Scientist: The target is a DUF5678 domain-containing protein from Planctomycetota.
Target sequence: MRKPDVTIRGTRHASAQEAIAQVSVSRDNHAIVVGGTYLSVAKAEAERLEASGIPFAYLCVRDGRIVTVPVHD
Starting nanobody, numbered straight along its chain: QVQLQESGGGLVQAGGSLRLSCAASGISVSNRNMAWYRQTPGKQRERIAIILSGGITNYVDSVKGRFTISRDDAKNTMYLQMNSLIPEDTAVYYCNLLAATPTELRIFWGRGTQVTVSS

This is the structural model for those sequences.
Amino acid sequence: MRKPDVTIRGTRHASAQEAIAQVSVSRDNHAIVVGGTYLSVAKAEAERLEASGIPFAYLCVRDGRIVTVPVHD
Amino acid sequence: QVQLQESGGGLVQAGGSLRLSCAASGISVSNRNMAWYRQTPGKQRERIAIILSGGITNYVDSVKGRFTISRDDAKNTMYLQMNSLIPEDTAVYYCNLLAATPTELRIFWGRGTQVTVSS
């Protein structure tokens, strides 16, 4: 069965660093990567993407380094 | 409307080859991030190969050296050449296309094509 097509609203960034910088002071936004595209998105959009089952990862900083945290379908 | 149509799947003996195609309509494949994913029952869909808008490709280790992703802009089609197939490659293979603007990401999927590798 084909997965439904999905539209996600957010801000596109050229890098993980830029996406993280956008969300660094806001707790209502998340930095993510979907298929090589970096976005900053509202929490509600990230939750909608999780519910859709589309593979993506959160971007976060641990020990001064950017890491990806994959989301299970 | 945007549609992605995979073809080229089927049953093949171990050591064999297949070429998958993903024909796009309603949207250009040019300058877009596209990928092949595969999924086995009970497991998460895994991205195995990606081709970026600039033409850079990347592969997961389990297929590197055996699979080749490519794109033909004139035919508006992406391909996956699969060589030296092993039973562990058995899965449904999905085409994925991302269309991004500064404020929106649209995510398109094909219906999938079954690849079965027998020993």
Both the structures and the outcomes we discuss are computed, by predicting each complex and judging its interface; none is measured. The first mutant is A100Y + T101D + L105T + F108L, all in CDR3. What affinity change is expected?

Colleague: A large decrease is predicted. In the starting design, Ala100 sits against the target's Arg12 and Thr101 just grazes it. Leu105 pairs backbone to backbone with Ile8 and lays its side chain on Val34, Thr37 and Leu39, while Phe108 rests on Asp5. With all four swaps, the model can't place the binder dependably, so no new contacts can be read. Trading greasy Leu105 for smaller, polar threonine may contribute, but the swaps can't be separated. The starting design stays the current lead.

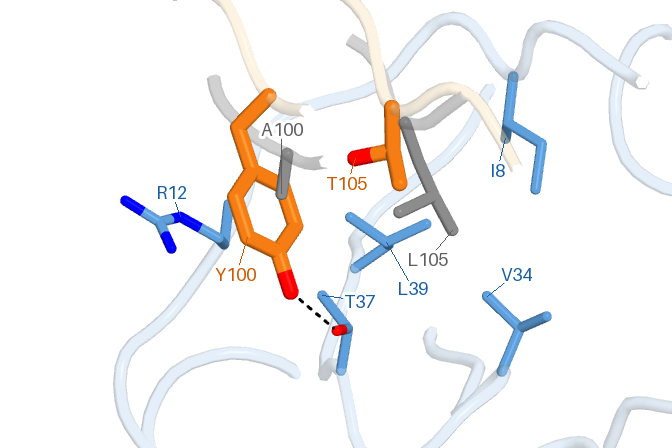
Close-up of L105T and A100Y near target residues Ile8, Arg12, Val34, Thr37 and Leu39, with the old side chains gray, the new ones orange and the target blue. Here and below, any dashes link polar atoms that lie close in one sampled model; some don't hold up in repeat predictions, and the text doesn't count them.

Scientist: Next is I56T in CDR2 with R106K + I107V in CDR3. Is the predicted binding weaker than the current lead's?

Colleague: No, better binding is predicted. Residue 56 has no steady target contact before or after. Lys106 still lies against the target's Thr7, as Arg106 did. Val107 keeps the backbone pairing with Val6 but gives up Ile107's packing on Ile54. Elsewhere, Leu105 now also packs on Ile8, and the binder's Arg45 is no longer close to the like-charged Lys3. Less charge repulsion may help, though no single swap can be credited. This mutant becomes the current lead, carrying Thr56, Lys106 and Val107.

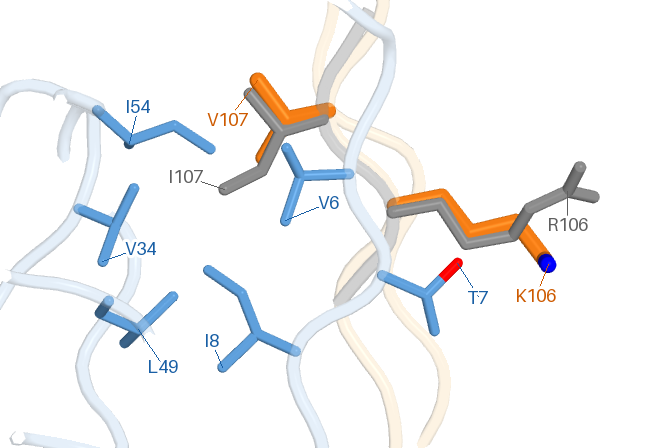
Close-up of I107V and R106K, with target residues Val6, Thr7, Ile8, Val34, Leu49 and Ile54.

Scientist: Does T57I, in CDR2, strengthen the hold on the target?

Colleague: Yes, stronger binding is predicted. Yet neither Thr57 nor Ile57 has a steady target contact, and no other contact changes, so the interface doesn't explain the gain. An indirect effect within the nanobody is possible, but that is a guess. Ile57 joins the current lead.

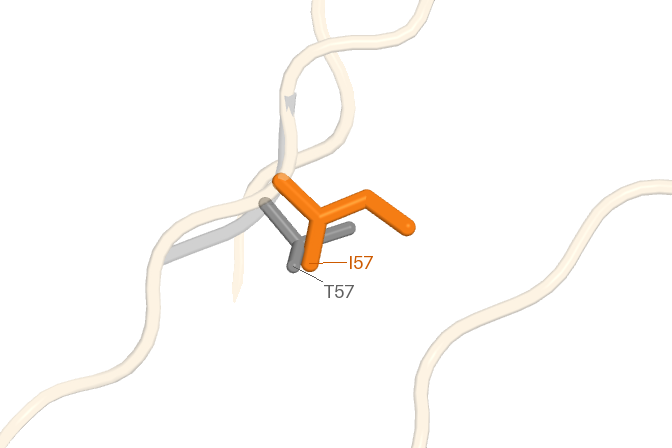
Close-up of T57I, with no target residue close enough to be drawn.

Scientist: Would L98R + A100S + F108Y, all in CDR3, help or hurt?

Colleague: Hurt, and badly, by prediction. In the current lead, Leu98 packs on the target's Val34 and Gly35, Ala100 on Arg12 and Phe108 on Asp5. The mutant has no trustworthy modelled placement, so the fate of those contacts is unknown. A charged arginine replacing a greasy leucine beside Val34 is one plausible problem, but the three swaps came together. The current lead stands.

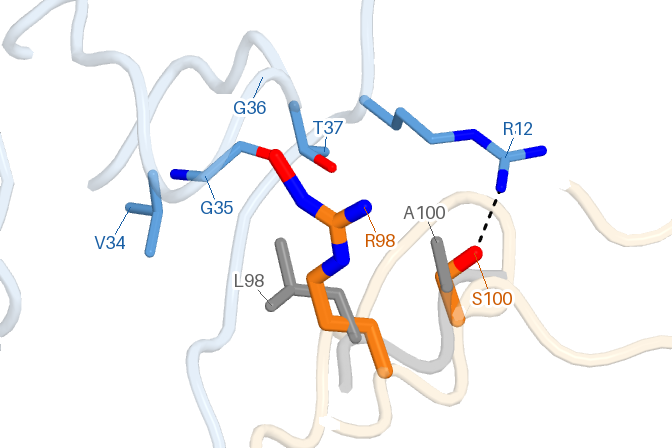
Close-up of L98R and A100S, with target residues Arg12, Val34, Gly35, Gly36 and Thr37.

Scientist: How would F108K alone change the engagement?

Colleague: It is predicted to weaken it, plainly though not drastically. Lys108 still packs on the target's Asp5 and adds a salt bridge to it, as opposite charges should. But Leu105 loses its contacts with Ile8 and Thr37, and Lys106 loses a hydrogen bond to Thr7; Trp109 gains packing on Ile54. The new charge pair apparently doesn't repay the loss of Phe108's aromatic bulk and those neighbouring contacts. Phe108 stays.

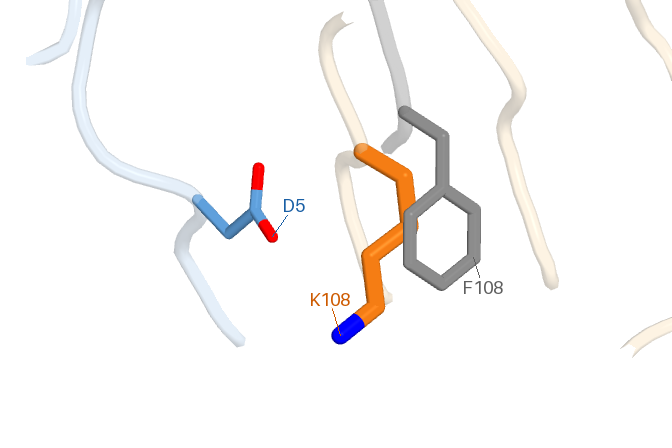
Close-up of F108K beside target residue Asp5.

Scientist: Now I50F in CDR2 with L98V + P102L + V107A in CDR3. What affinity change is expected?

Colleague: A large decrease, according to the predictions. Before the swaps, Ile50 packs on the target's Gly35, Leu98 on Val34 and Gly35, and the backbones of Pro102 and Val107 pair with Arg12 and Val6. Afterwards the pose is too uncertain to read. Valine and alanine are smaller than the residues they replace, so lost packing may matter, but nothing here isolates a culprit. The current lead is unchanged.

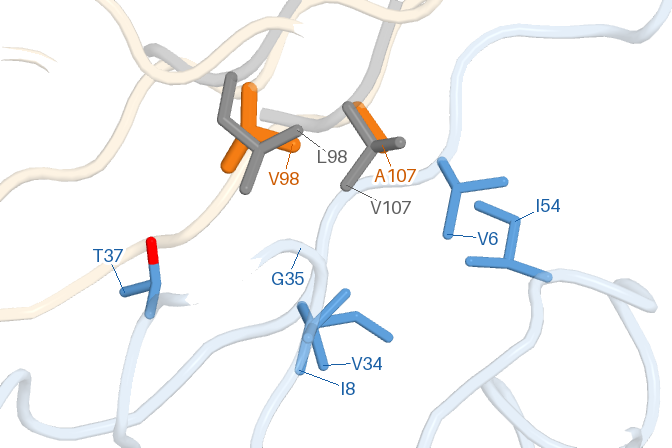
Close-up of V107A and L98V, with target residues Val6, Ile8, Val34, Gly35, Thr37 and Ile54.

Scientist: Is L52I, in CDR2, predicted to bind less well than the current lead?

Colleague: Yes, weaker binding is predicted. Leu52 only brushes the target's Gly36, and Ile52 does the same. The two side chains are equal in size and both greasy, and the contacts don't explain the drop. Leu52 is kept.

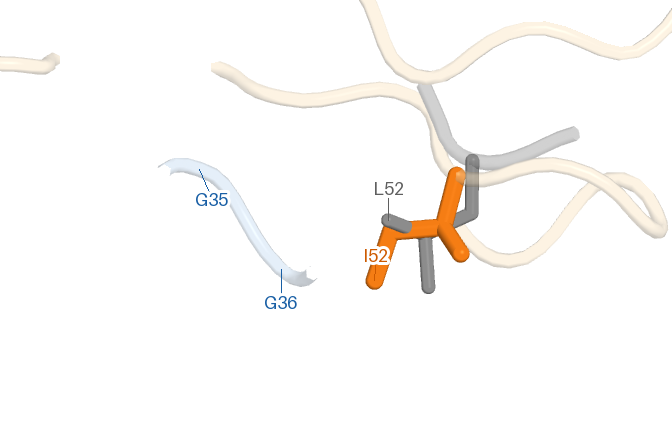
Close-up of L52I, with target residues Gly35 and Gly36.

Scientist: Does A100L, in CDR3, strengthen the grip?

Colleague: No, binding is predicted to become much weaker. Leu100 actually touches more, packing on the target's Thr37 as well as Arg12. Val107 and Trp109 also gain packing on Ile54. In exchange, Leu105 loses Thr37 and Trp109 loses Pro55. The likely reason is bulk: the larger side chain appears to take space that Leu105 was using. Ala100 stays.

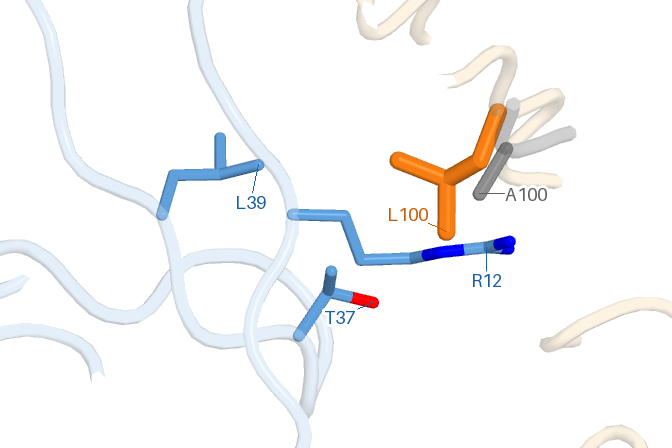
Close-up of A100L, with target residues Arg12, Thr37 and Leu39.

Scientist: Would I50L + L52S in CDR2, with E104N + L105F in CDR3, help or hurt?

Colleague: Hurt, with a large predicted loss. The current lead has Ile50 on the target's Gly35, Leu52 brushing Gly36, Glu104 against Thr7, and Leu105 both paired with Ile8 and packed on Ile8, Val34, Thr37 and Leu39. None of this can be traced in the mutant, whose modelled pose isn't reliable. Phenylalanine may be too large for the place Leu105 fills, but the other swaps could share the blame. The current lead holds.

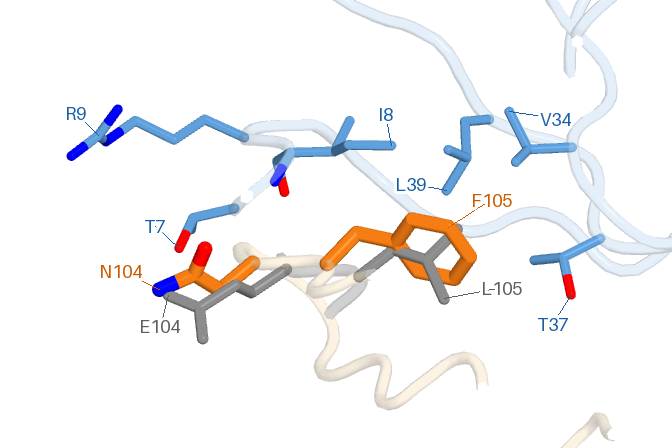
Close-up of L105F and E104N, with target residues Thr7, Ile8, Arg9, Val34, Thr37 and Leu39.

Scientist: How would L98A, on its own, change the engagement?

Colleague: It is predicted to weaken it severely. Leu98 packs on the target's Val34 and Gly35; Ala98 has no steady contact at all. Lys106 also loses its hydrogen bond to Thr7, while Tyr94 gains one to the backbone of Met1. Alanine is probably just too small to reach the surface that leucine covers. Leu98 remains.

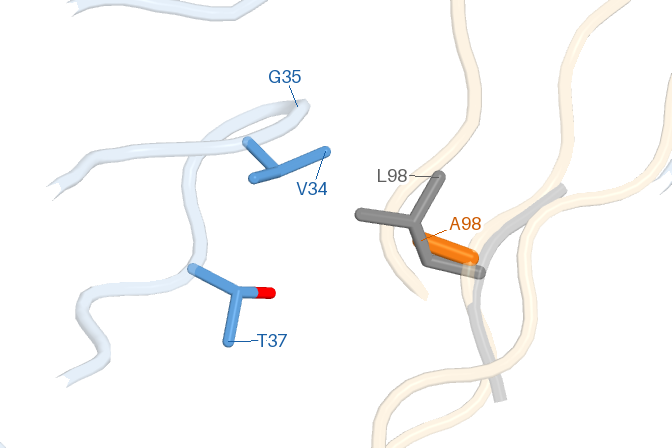
Close-up of L98A, with target residues Val34, Gly35 and Thr37.

Scientist: What affinity change is expected from L98I + T103L + F108L, all in CDR3?

Colleague: A large decrease is predicted. Ile98 keeps the target's Gly35 but loses Val34. Leu103 loses the backbone pairing that Thr103 has with Gly10, and only grazes Ile8, Arg9 and Gly10. Leu108 still packs on Asp5, without phenylalanine's aromatic ring, and Lys106 loses its hydrogen bond to Thr7. The broken pairing may weigh heavily, though the swaps aren't separated. The current lead stays put.

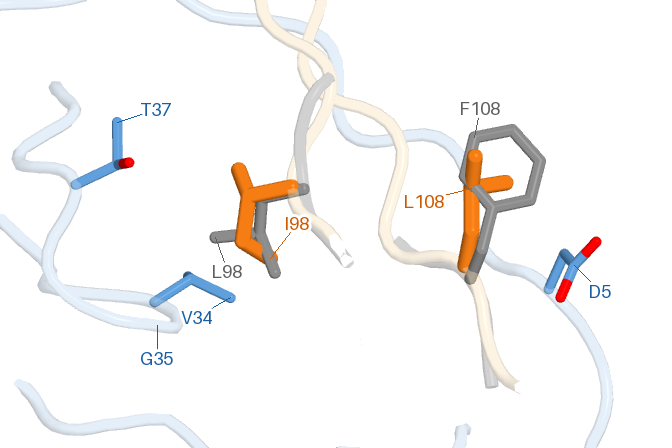
Close-up of L98I and F108L, with target residues Asp5, Val34, Gly35 and Thr37.

Scientist: Is L105N, a single CDR3 swap, predicted to bind less well than the current lead?

Colleague: Yes, much weaker binding is predicted. Leu105 pairs with the target's Ile8 and covers Ile8, Val34, Thr37 and Leu39. With Asn105 the model settles on no dependable pose. A polar side chain is a poor match for that largely greasy patch, which probably accounts for the loss. Leu105 is retained.

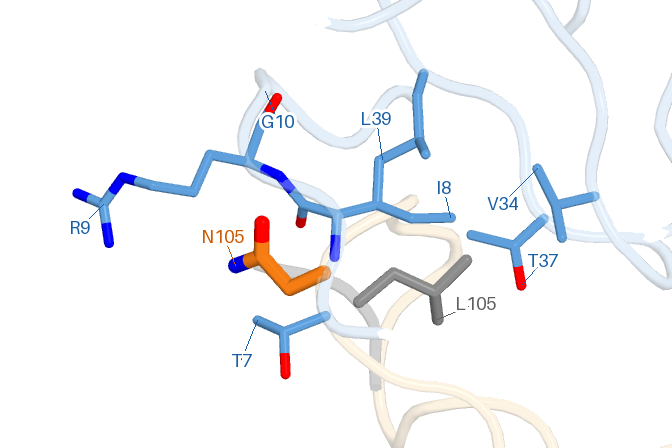
Close-up of L105N laid onto the earlier design's pose, with target residues Thr7, Ile8, Arg9, Gly10, Val34, Thr37 and Leu39.

Scientist: Does T103H + V107R + F108W, again in CDR3, strengthen the hold?

Colleague: No, the predictions have binding far weaker. Thr103 and Val107 pair through their backbones with the target's Gly10 and Val6, and Phe108 packs on Asp5. The mutant's placement is too uncertain to show what survives. All three new side chains are larger, so crowding is possible, but no one swap can be blamed. The current lead remains.

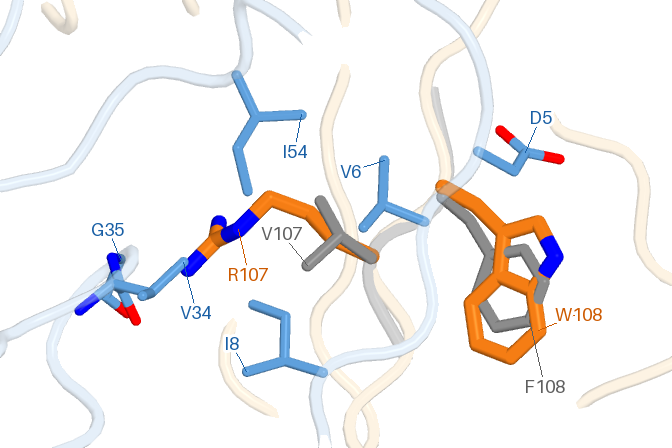
Close-up of V107R and F108W laid onto the earlier design's pose, with target residues Asp5, Val6, Ile8, Val34, Gly35 and Ile54.

Scientist: Would N58D in CDR2, with L98Q + T101R + K106Q in CDR3, help or hurt?

Colleague: Help, by prediction. Gln98 still packs on the target's Gly35, and trades Leu98's packing on Val34 for hydrogen bonds to Val34's backbone and to Thr37. Gln106 keeps packing on Thr7 but loses Lys106's hydrogen bond there. Arg101 grazes Arg12 much as Thr101 did, and residue 58 has no steady contact either way. Gln98's polar end may suit this spot, but the gain belongs to the group. The new current lead carries Asp58, Gln98, Arg101 and Gln106.

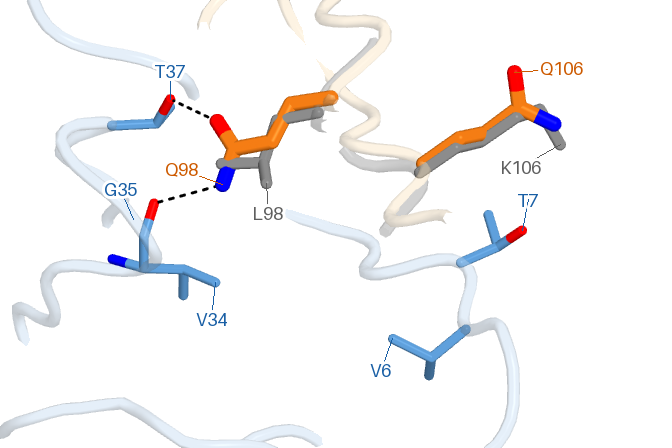
Close-up of L98Q and K106Q, with target residues Val6, Thr7, Val34, Gly35 and Thr37.

Scientist: How would L105I change the engagement?

Colleague: It is predicted to weaken it greatly. Oddly, Ile105 keeps every contact Leu105 makes. The changes are nearby: Phe108 moves from the target's Asp5 to Pro4, Val107 gains a backbone pairing with Asp5 but loses its packing on Val6, Gln106 gains Pro4, and Arg45 loses Lys3. Isoleucine's different shape may disturb its neighbours, but the contacts don't settle why the loss is so large. Leu105 stays.

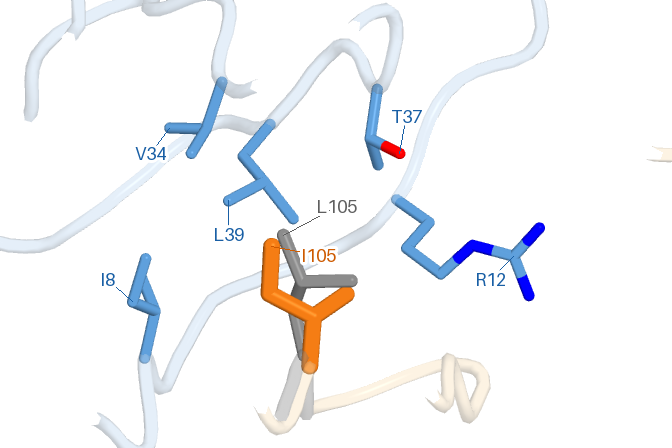
Close-up of L105I, with target residues Ile8, Arg12, Val34, Thr37 and Leu39.

Scientist: And L52V, back in CDR2: what affinity change is expected?

Colleague: A decrease is predicted, plain rather than large. Val52 loses Leu52's light touch on the target's Gly36, and Gln98 loses its packing on Gly35. Valine's smaller size may explain the first loss. Leu52 is kept, and the current lead ends as the overall best.

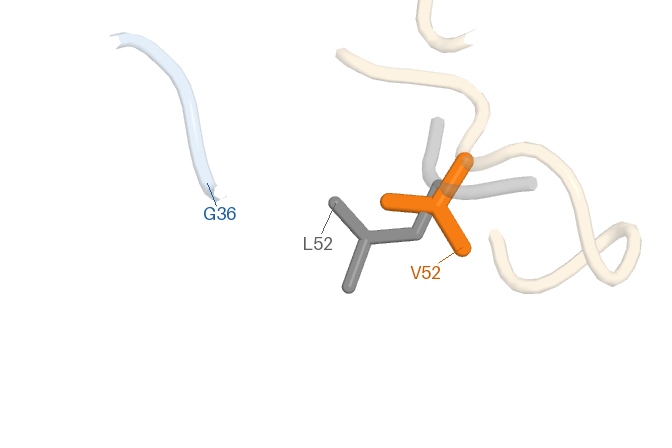
Close-up of L52V beside target residue Gly36.

Scientist: So what is the final design, and how does it compare with the start?

Colleague: It is the N58D + L98Q + T101R + K106Q mutant, built on the earlier I56T, T57I and I107V swaps, and it is predicted to bind far better than the start.
Final nanobody: QVQLQESGGGLVQAGGSLRLSCAASGISVSNRNMAWYRQTPGKQRERIAIILSGGTIDYVDSVKGRFTISRDDAKNTMYLQMNSLIPEDTAVYYCNLQAARPTELQVFWGRGTQVTVSS

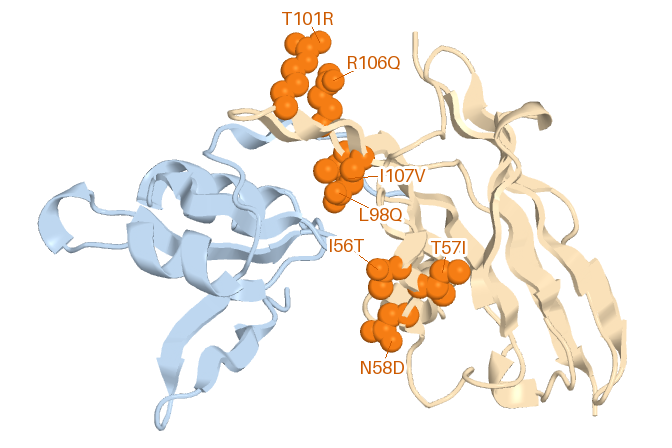
The whole final complex, target pale blue and binder pale orange, with the side chains that differ from the start as orange spheres.

Scientist: What does this target want from a binder?

Colleague: Above all, the predictions favor a CDR3 that pairs by backbone with the target's Val6, Ile8, Gly10 and Arg12, through binder residues 107, 105, 103 and 102. Position 105 wants leucine: asparagine and isoleucine each fail badly alone, and threonine and phenylalanine fail within groups. Position 100 favors small alanine; leucine alone costs a lot, while tyrosine and serine were seen only in losing groups.

Position 98 needs a side chain long enough to reach Gly35 and its neighbours. Leucine works, alanine doesn't, and glutamine appears in the best design, though its own share is unproven. Position 108 favors phenylalanine on Asp5; lysine's salt bridge doesn't compensate, and the other replacements were tested only in groups. Position 52 favors leucine over isoleucine or valine, despite its faint contact. Position 106 seems more forgiving, since both lysine and glutamine keep to Thr7 in improved groups.

Avoid filling the space beside Leu105, putting polar groups in its place, or trusting one added contact to make up for disturbed neighbours. And keep some humility: T57I is predicted to help without any steady contact with the target.